The starting design was an 84-residue minibinder that laid its first two helices against a largely helical target, a DUF86 domain-containing protein from Deinococcus.

Target sequence: MNQDEYGAVISSLHARTQAAISALGFTDVRDIDFDAPMPTRRMLRLHVAVVAQKCLDALMLAPTAVTPDSEEILNDLRFMVDGLEREVRLSGRG

Starting binder sequence: SLSLYEFFKNGVNPIEKLIDMVEDNGIKDEKFLNQIEQIIDDLIKIFRKSLAAEDDGDEDSEEIEKLLEELLEKREKFEKIIEA

Structure prediction before any mutation:
Amino acid sequence: MNQDEYGAVISSLHARTQAAISALGFTDVRDIDFDAPMPTRRMLRLHVAVVAQKCLDALMLAPTAVTPDSEEILNDLRFMVDGLEREVRLSGRG
Amino acid sequence: SLSLYEFFKNGVNPIEKLIDMVEDNGIKDEKFLNQIEQIIDDLIKIFRKSLAAEDDGDEDSEEIEKLLEELLEKREKFEKIIEA
């Protein structure tokens, strides 16, 4: 993919990750207290969301051009965000 | 739904690739490197907290401990890369 497409994918995944975090009840990942007791499944959903958000934040700051490594990272993150969105929808029903 | 192992594995995969990207591209941007280091440290904390909260008899605990060991090794690799 070209650099413009790369940036658009990062921005899209970042927005989707933020929406998932908001659906889990937090406006900001910094508000999540992992030291507080919580159900294991909720902690895991928040954990995945936080990792995805932080990786996307890092990629937005990266001074690198599009590389095979960065495309592979985006593919992993897309898979994580897809899974996270499914988990959030299922938890919202319960 | 994903198993506990799958959740933790998903967190490790992109970090390994971020470290590879730093090495392959010779990235020296201090803000970027600090952010990766923070991600690794946050993940280590979450692994340790999750292991402490699990019943010690859970079979997934041994696999998660192996992932933590791998993550600690990746952290050491990252420190060597940024020192260069």
């Amino acid at each position: 993919m070209n650099q413009d497409e790369y940036g658009a994918v990062i921005s899209s995944l970042h927005a989707r990750t933020q929406a998932a975090i908001s659906a889990l009840g937090f406006t900001d990942v910094r508000d999540i207290d992992f030291d507080a007791p919580m159900p294991t499944r909720r902690m895991l959903r928040l954990h995945v969301a936080v990792v995805a958000q932080k990786c996307l934040d890092a990629l937005m700051l990266a001074p690198t051009a599009v590389t095979p490594d960065s495309e592979e990272i985006l593919n992993d993150l897309r898979f994580m965000v897809d899974g996270l969105e499914r988990e959030v929808r299922l938890s919202g029903r319960g | 739904s994903l198993s506990l192992y799958e959740f933790f594995k998903n967190g490790v995969n992109p970090i390994e690739k971020l470290i590879d990207m730093v090495e392959d591209n010779g990235i020296k941007d201090e803000k970027f490197l600090n952010q990766i280091e923070q991600i690794i440290d946050d993940l280590i904390k979450i692994f340790r907290k999750s292991l402490a909260a699990e019943d010690d008899g859970d079979e997934d605990s041994e696999e998660i401990e192996k992932l933590l060991e791998e993550l600690l090794e990746k952290r050491e690799k990252f420190e060597k890369i940024i020192e260069a």

Helix 1 crossed a mostly nonpolar surface, including target L44, V48, C55, I73 and M80, and passed acidic D69, E72 and D76. Helix 2 ran from target A58 past K54 and H47 to the loop holding F34 and D35. All structures and binding effects described here were computed, not measured. Each trial mutated the baseline, the best binder up to that point.

## Trial 1

In K17->R/K49->L/D60->E, the binder's K17 had paired with target D76, K49 had bonded to target F34 and D35, and D60 had made no lasting contact. Predicted affinity decreased, and the baseline stood. R17 added a salt bridge to target E72, but L49 gave up the backbone hydrogen bonds and the D35 salt bridge, plausibly the greater cost.

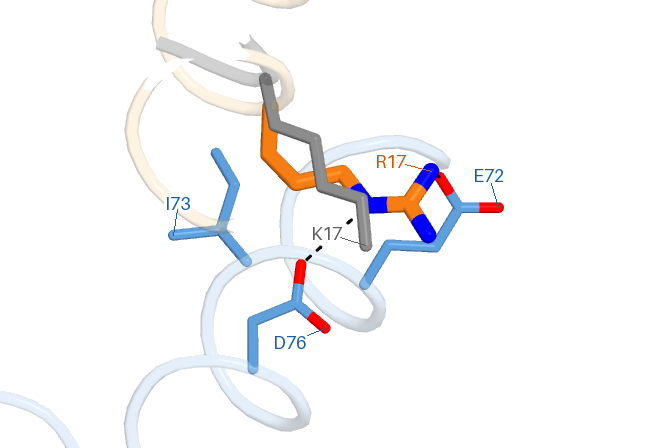
K17->R beside target E72, I73 and D76, with the old side chain gray, the new one orange and target residues blue. The close-ups each come from a single predicted structure, whose polar contacts are dashed; the description keeps to bonds found in a majority of the models.

## Trial 2

F7->Y/L18->F changed a ring lying among target R41, L44, R45, V48 and E87, and a leucine against target C55 and I73. The pair strengthened the modelled association and became the baseline. Y7 left target R41 but hydrogen-bonded to E87, while F18 extended to target A58 and L59. Either the hydroxyl or the broader nonpolar contact could have helped.

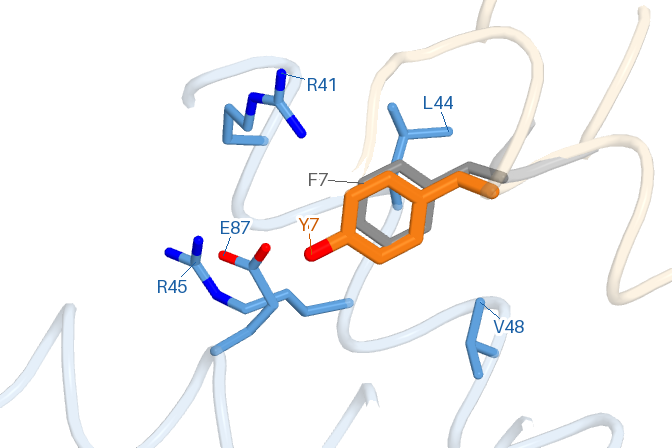
F7->Y with target R41, L44, R45, V48 and E87.

## Trial 3

K17->F/D24->F/D42->E replaced the binder's salt-bridge partners for target D76 and K54, and an aspartate near like-charged target D69. Predicted binding went down, and the set was dropped. F17 shifted toward target D69 and S70, F24 found no stable partner, and E42 only grazed target K54. The lost salt bridges probably outweighed any relief from repulsion.

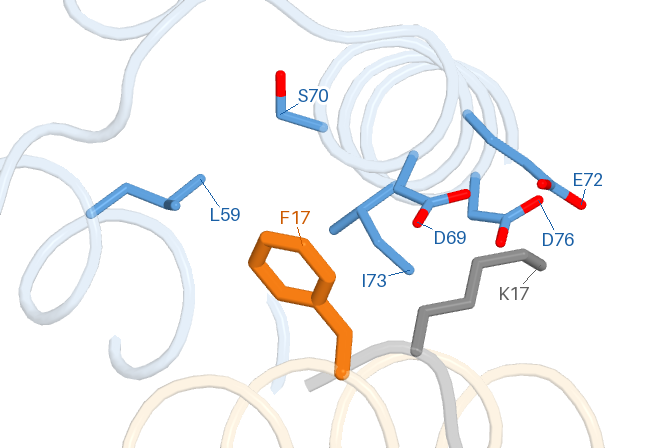
K17->F with target L59, D69, S70, E72, I73 and D76.

## Trial 4

Before F8->Y/I36->V, the binder's F8 rested on target L44 and I36 brushed target A58. Computed affinity was essentially unchanged, so the baseline remained. Y8 kept the same partner without gaining a hydrogen bond, and V36 lost a contact that was probably marginal.

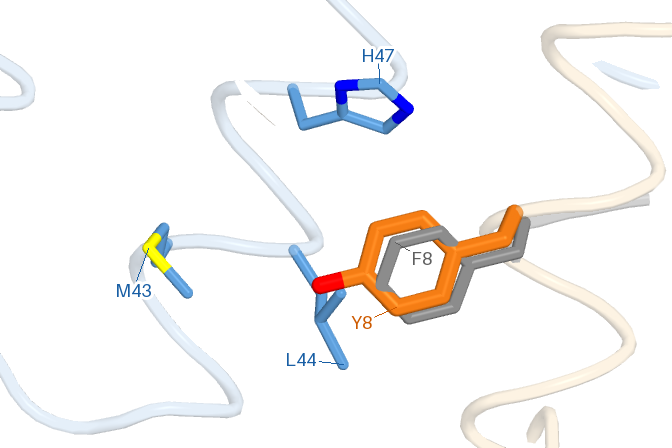
F8->Y with target M43, L44 and H47.

## Trial 5

I36->L/E54->M altered binder residues that skimmed target A58 and T40, respectively. Binding was predicted to be roughly preserved, and neither mutation was kept. Neither new side chain held a contact, suggesting that both lay outside the working interface.

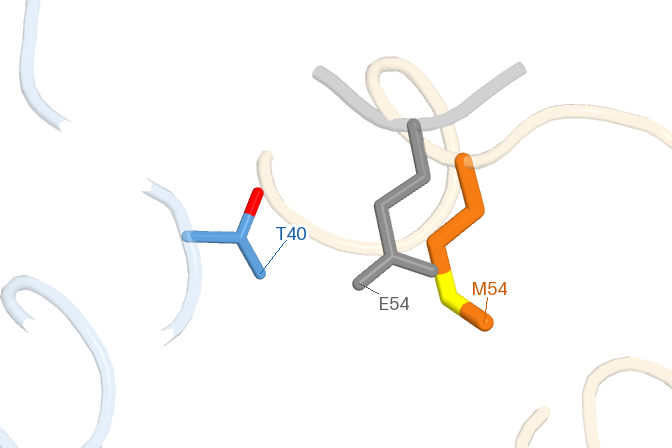
E54->M with target T40.

## Trial 6

S50->A removed a hydroxyl from a helix 2 residue in light contact with target M43 and L44. Predicted binding was stronger, and A50 joined the baseline. It merely brushed target M43, so contacts did not explain the gain. Alanine may have helped by favoring the helix, or by suiting nonpolar neighbors better.

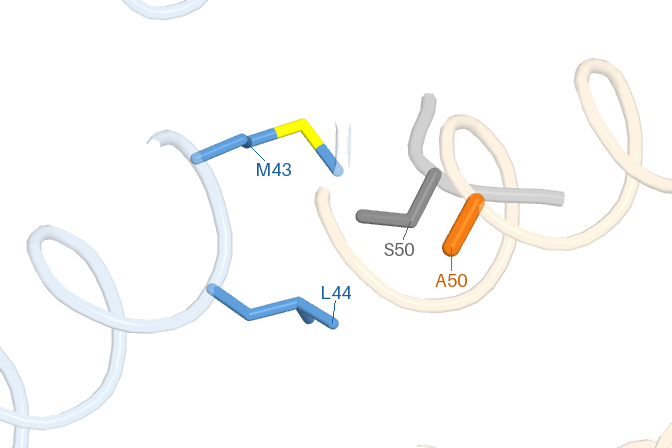
S50->A with target M43 and L44.

## Trial 7

In N10->F/K49->S, the binder's N10 had lain against target F79 and M80, while K49 had touched target M43 and hydrogen-bonded to the F34 backbone. Modelled affinity fell, and the pair was discarded. F10 retained only target M80, and S49, apparently too short, lost the hydrogen bond. Either loss could have mattered.

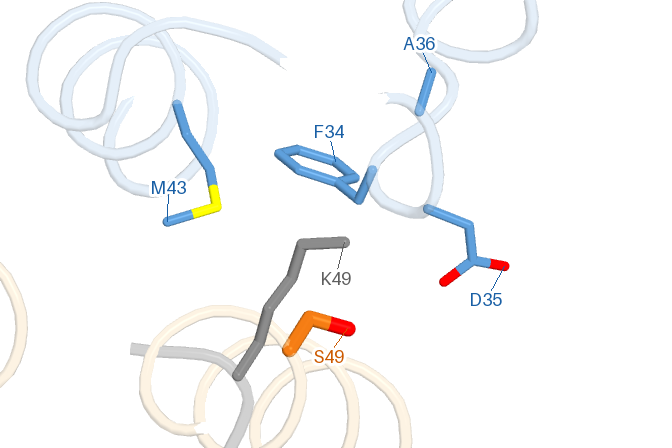
K49->S with target F34, D35, A36 and M43.

## Trial 8

N10->L/M21->E changed the same asparagine and a methionine lying across target D69, S70 and I73. The pair greatly weakened the predicted association and was set aside. L10 kept its neighbors, whereas E21 hydrogen-bonded to target T67 but left I73. Placing a carboxylate beside acidic target D69 was the likelier cause, though it was not tested alone.

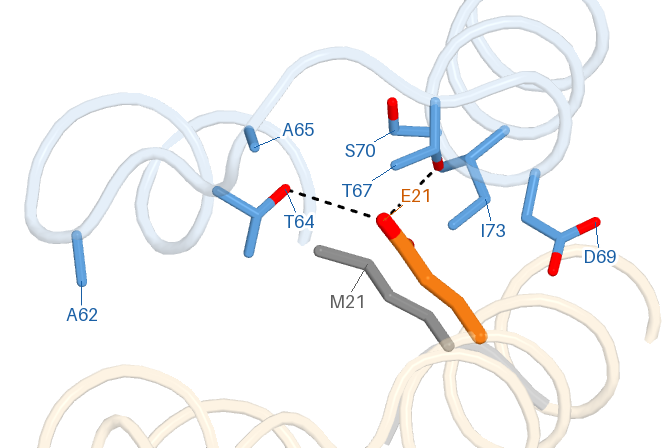
M21->E with target A62, T64, A65, T67, D69, S70 and I73.

## Trial 9

Q35->I/I46->S/A53->S replaced a glutamine hydrogen-bonded to the target K54 backbone, an isoleucine against target F34, M43 and H47, and an alanine near target T40. Computed binding went down, leaving the baseline in place. I35 could not make the hydrogen bond, and S46 retained only target H47. A new bond from S53 to target T40 apparently did not compensate.

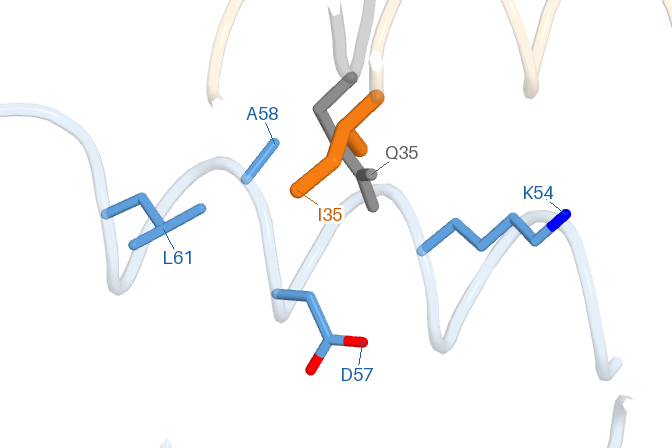
Q35->I with target K54, D57, A58 and L61.

## Trial 10

N13->R/Q35->I/K49->S altered a residue grazing target D76 and those hydrogen-bonded to the target backbone at K54 and F34. Predicted affinity was reduced, and none was retained. R13 met target D76 without forming a salt bridge, and I35 reached target L61. The hydrogen bonds to the backbone disappeared, probably outweighing these additions.

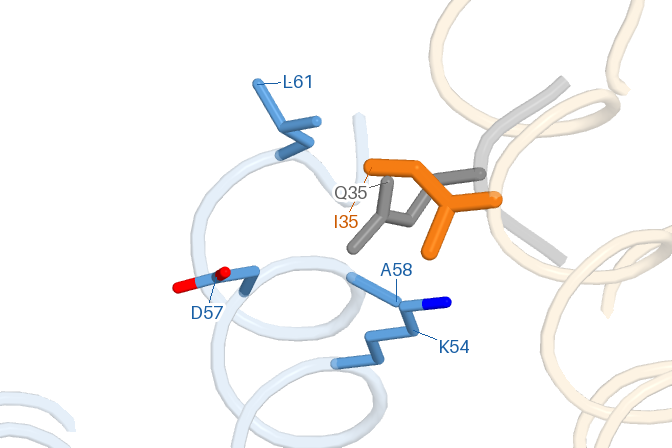
Q35->I beside target K54, D57, A58 and L61.

## Trial 11

Y7->M/I39->L/K49->M changed the tyrosine bonded to target E87, an isoleucine against target K54 and C55, and the lysine bonded to target F34. Modelled binding was impaired, and the baseline stayed. L39 kept its partners, but both methionines forfeited hydrogen bonds. Nonpolar contact alone seemed a poor substitute.

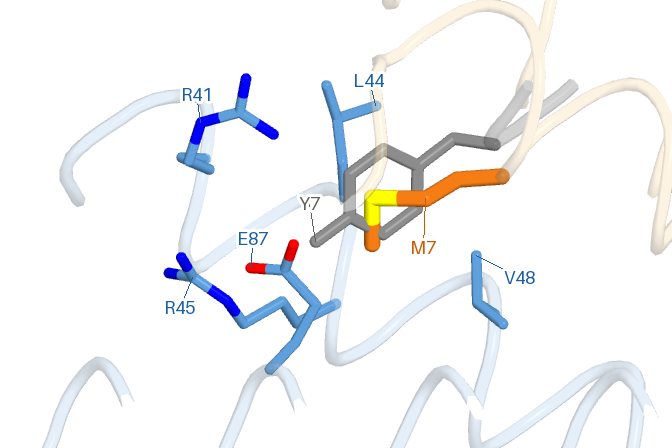
Y7->M with target R41, L44, R45, V48 and E87.

## Trial 12

Before D20->E/I46->L, the binder's D20 just reached target D69, and I46 sat against target F34, M43 and H47. Predicted binding was weaker, so both mutations were dropped. The longer E20 brought its charge close to target D69, while the differently branched L46 lost target F34. Repulsion, poorer fit or both could have been responsible.

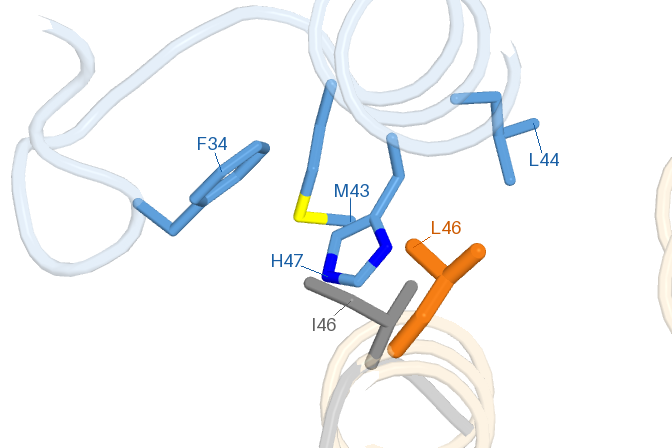
I46->L with target F34, M43, L44 and H47.

## Trial 13

Y7->M/K17->R/I46->S revisited the binder residues engaging target E87, D76 and F34, respectively. Computed affinity decreased sharply, and the set was rejected. R17 formed salt bridges with target E72 and D76, but M7 lost target V48 and E87, and S46 lost target F34 and M43. Weakening the hold of both helices probably explained the drop.

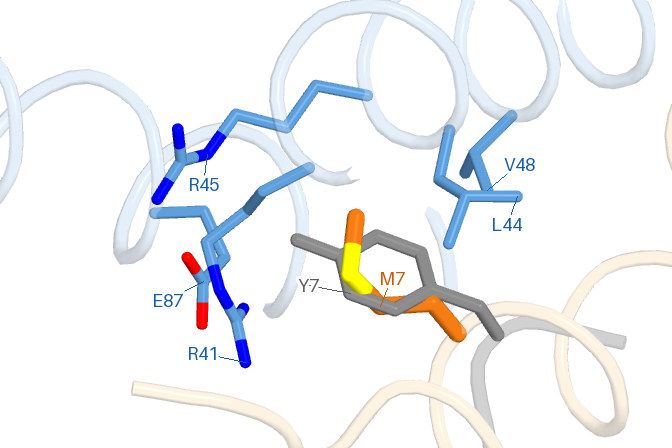
Y7->M beside target R41, L44, R45, V48 and E87.

## Trial 14

G11->L/P14->L/N25->Y replaced a glycine near target V51 and M80, a proline against target D76, L77 and M80, and an asparagine brushing target T67 and D69. The set strengthened the predicted association and became the baseline. L11 nestled among target V48, V51 and M80, L14 reached target I73, and Y25 rested on target T67. Leucine may have filled space while favoring a helix more than glycine or proline does, but no mutation was isolated.

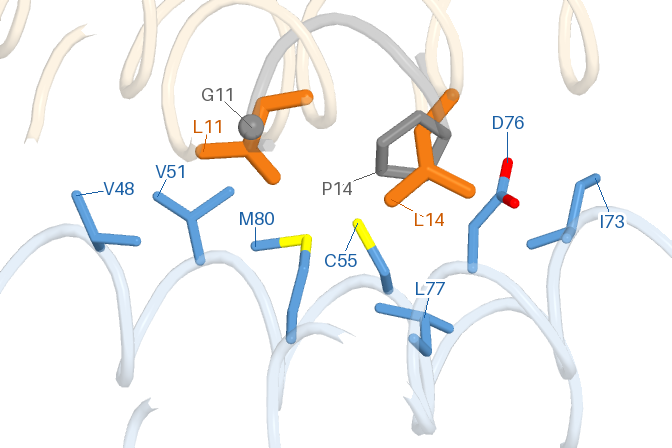
P14->L and G11->L with target V48, V51, C55, I73, D76, L77 and M80.

## Trial 15

I46->S alone changed the isoleucine lying against target F34 and H47. Predicted binding went down steeply, and I46 stayed. Serine hydrogen-bonded to target H47 but lost F34, while the binder's distant Y7 and F8 also shed contacts. As in every substitution tried here, contact with target F34 vanished, suggesting that isoleucine's nonpolar bulk and shape both mattered.

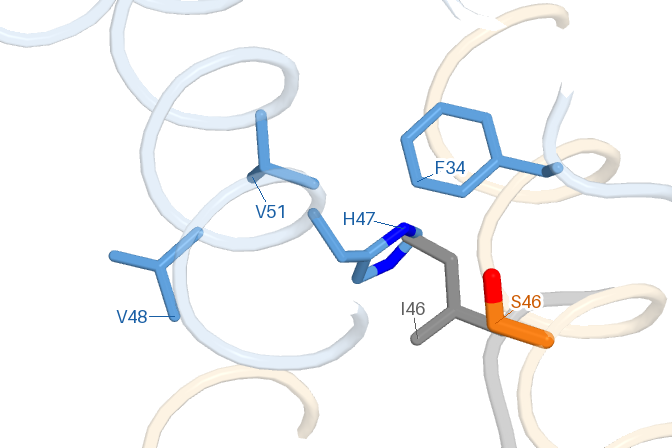
I46->S with target F34, H47, V48 and V51.

## Trial 16

I15->V shortened a helix 1 residue that had no persistent contact with the target. Modelled affinity was about the same, and the baseline was kept. V15 also stayed clear of the target, presumably leaving little at stake.

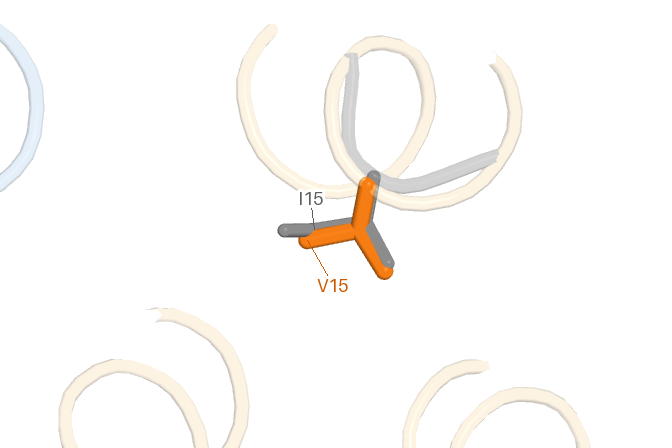
I15->V, with no target residue close enough to be drawn.

## Trial 17

K17->R/D20->N changed the lysine paired with target E72 and D76 and the aspartate grazing target D69. Predicted binding was broadly preserved, and neither mutation was adopted. R17 moved its salt bridge to target D69, which N20 still only brushed. Either positive side chain seemed to suit this acidic patch, making arginine an unlikely cause of the earlier declines.

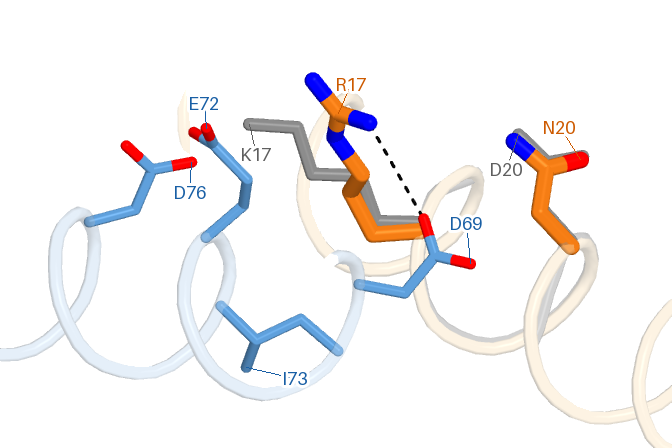
K17->R and D20->N with target D69, E72, I73 and D76.

## The final design

The best design came from trial 14 and carried F7->Y/G11->L/P14->L/L18->F/N25->Y/S50->A. It was predicted to bind far better than the start, with a confidently modelled interface.

Final binder sequence: SLSLYEYFKNLVNLIEKFIDMVEDYGIKDEKFLNQIEQIIDDLIKIFRKALAAEDDGDEDSEEIEKLLEELLEKREKFEKIIEA

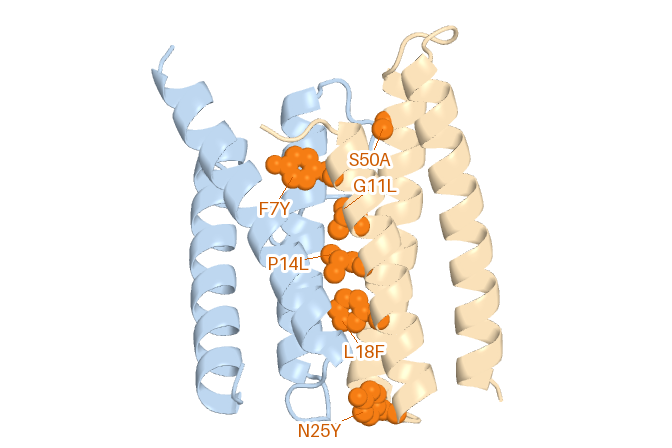
The final complex, with the target pale blue, the binder pale orange and side chains that differ from the start as orange spheres.

The predictions favored a well-filled nonpolar face on binder helix 1: leucines at 11 and 14 against target V48, V51, I73, L77 and M80, and phenylalanine at 18 against target C55, A58 and L59. On helix 2, they favored alanine at 50 and isoleucine at 46, beside target F34 and H47. These preferences had the firmest support, since S50->A and I46->S were tested alone.

Around this core, the predictions favored polar groups with specific partners: binder Y7 for target E87, a positive residue at 17 for target E72 and D76, and D42 for target K54, with binder Q35 and K49 bonding to the target backbone. They argued against trading those groups for nonpolar or short side chains, shrinking binder I46, or placing glutamate at binder positions 20 or 21 near target D69.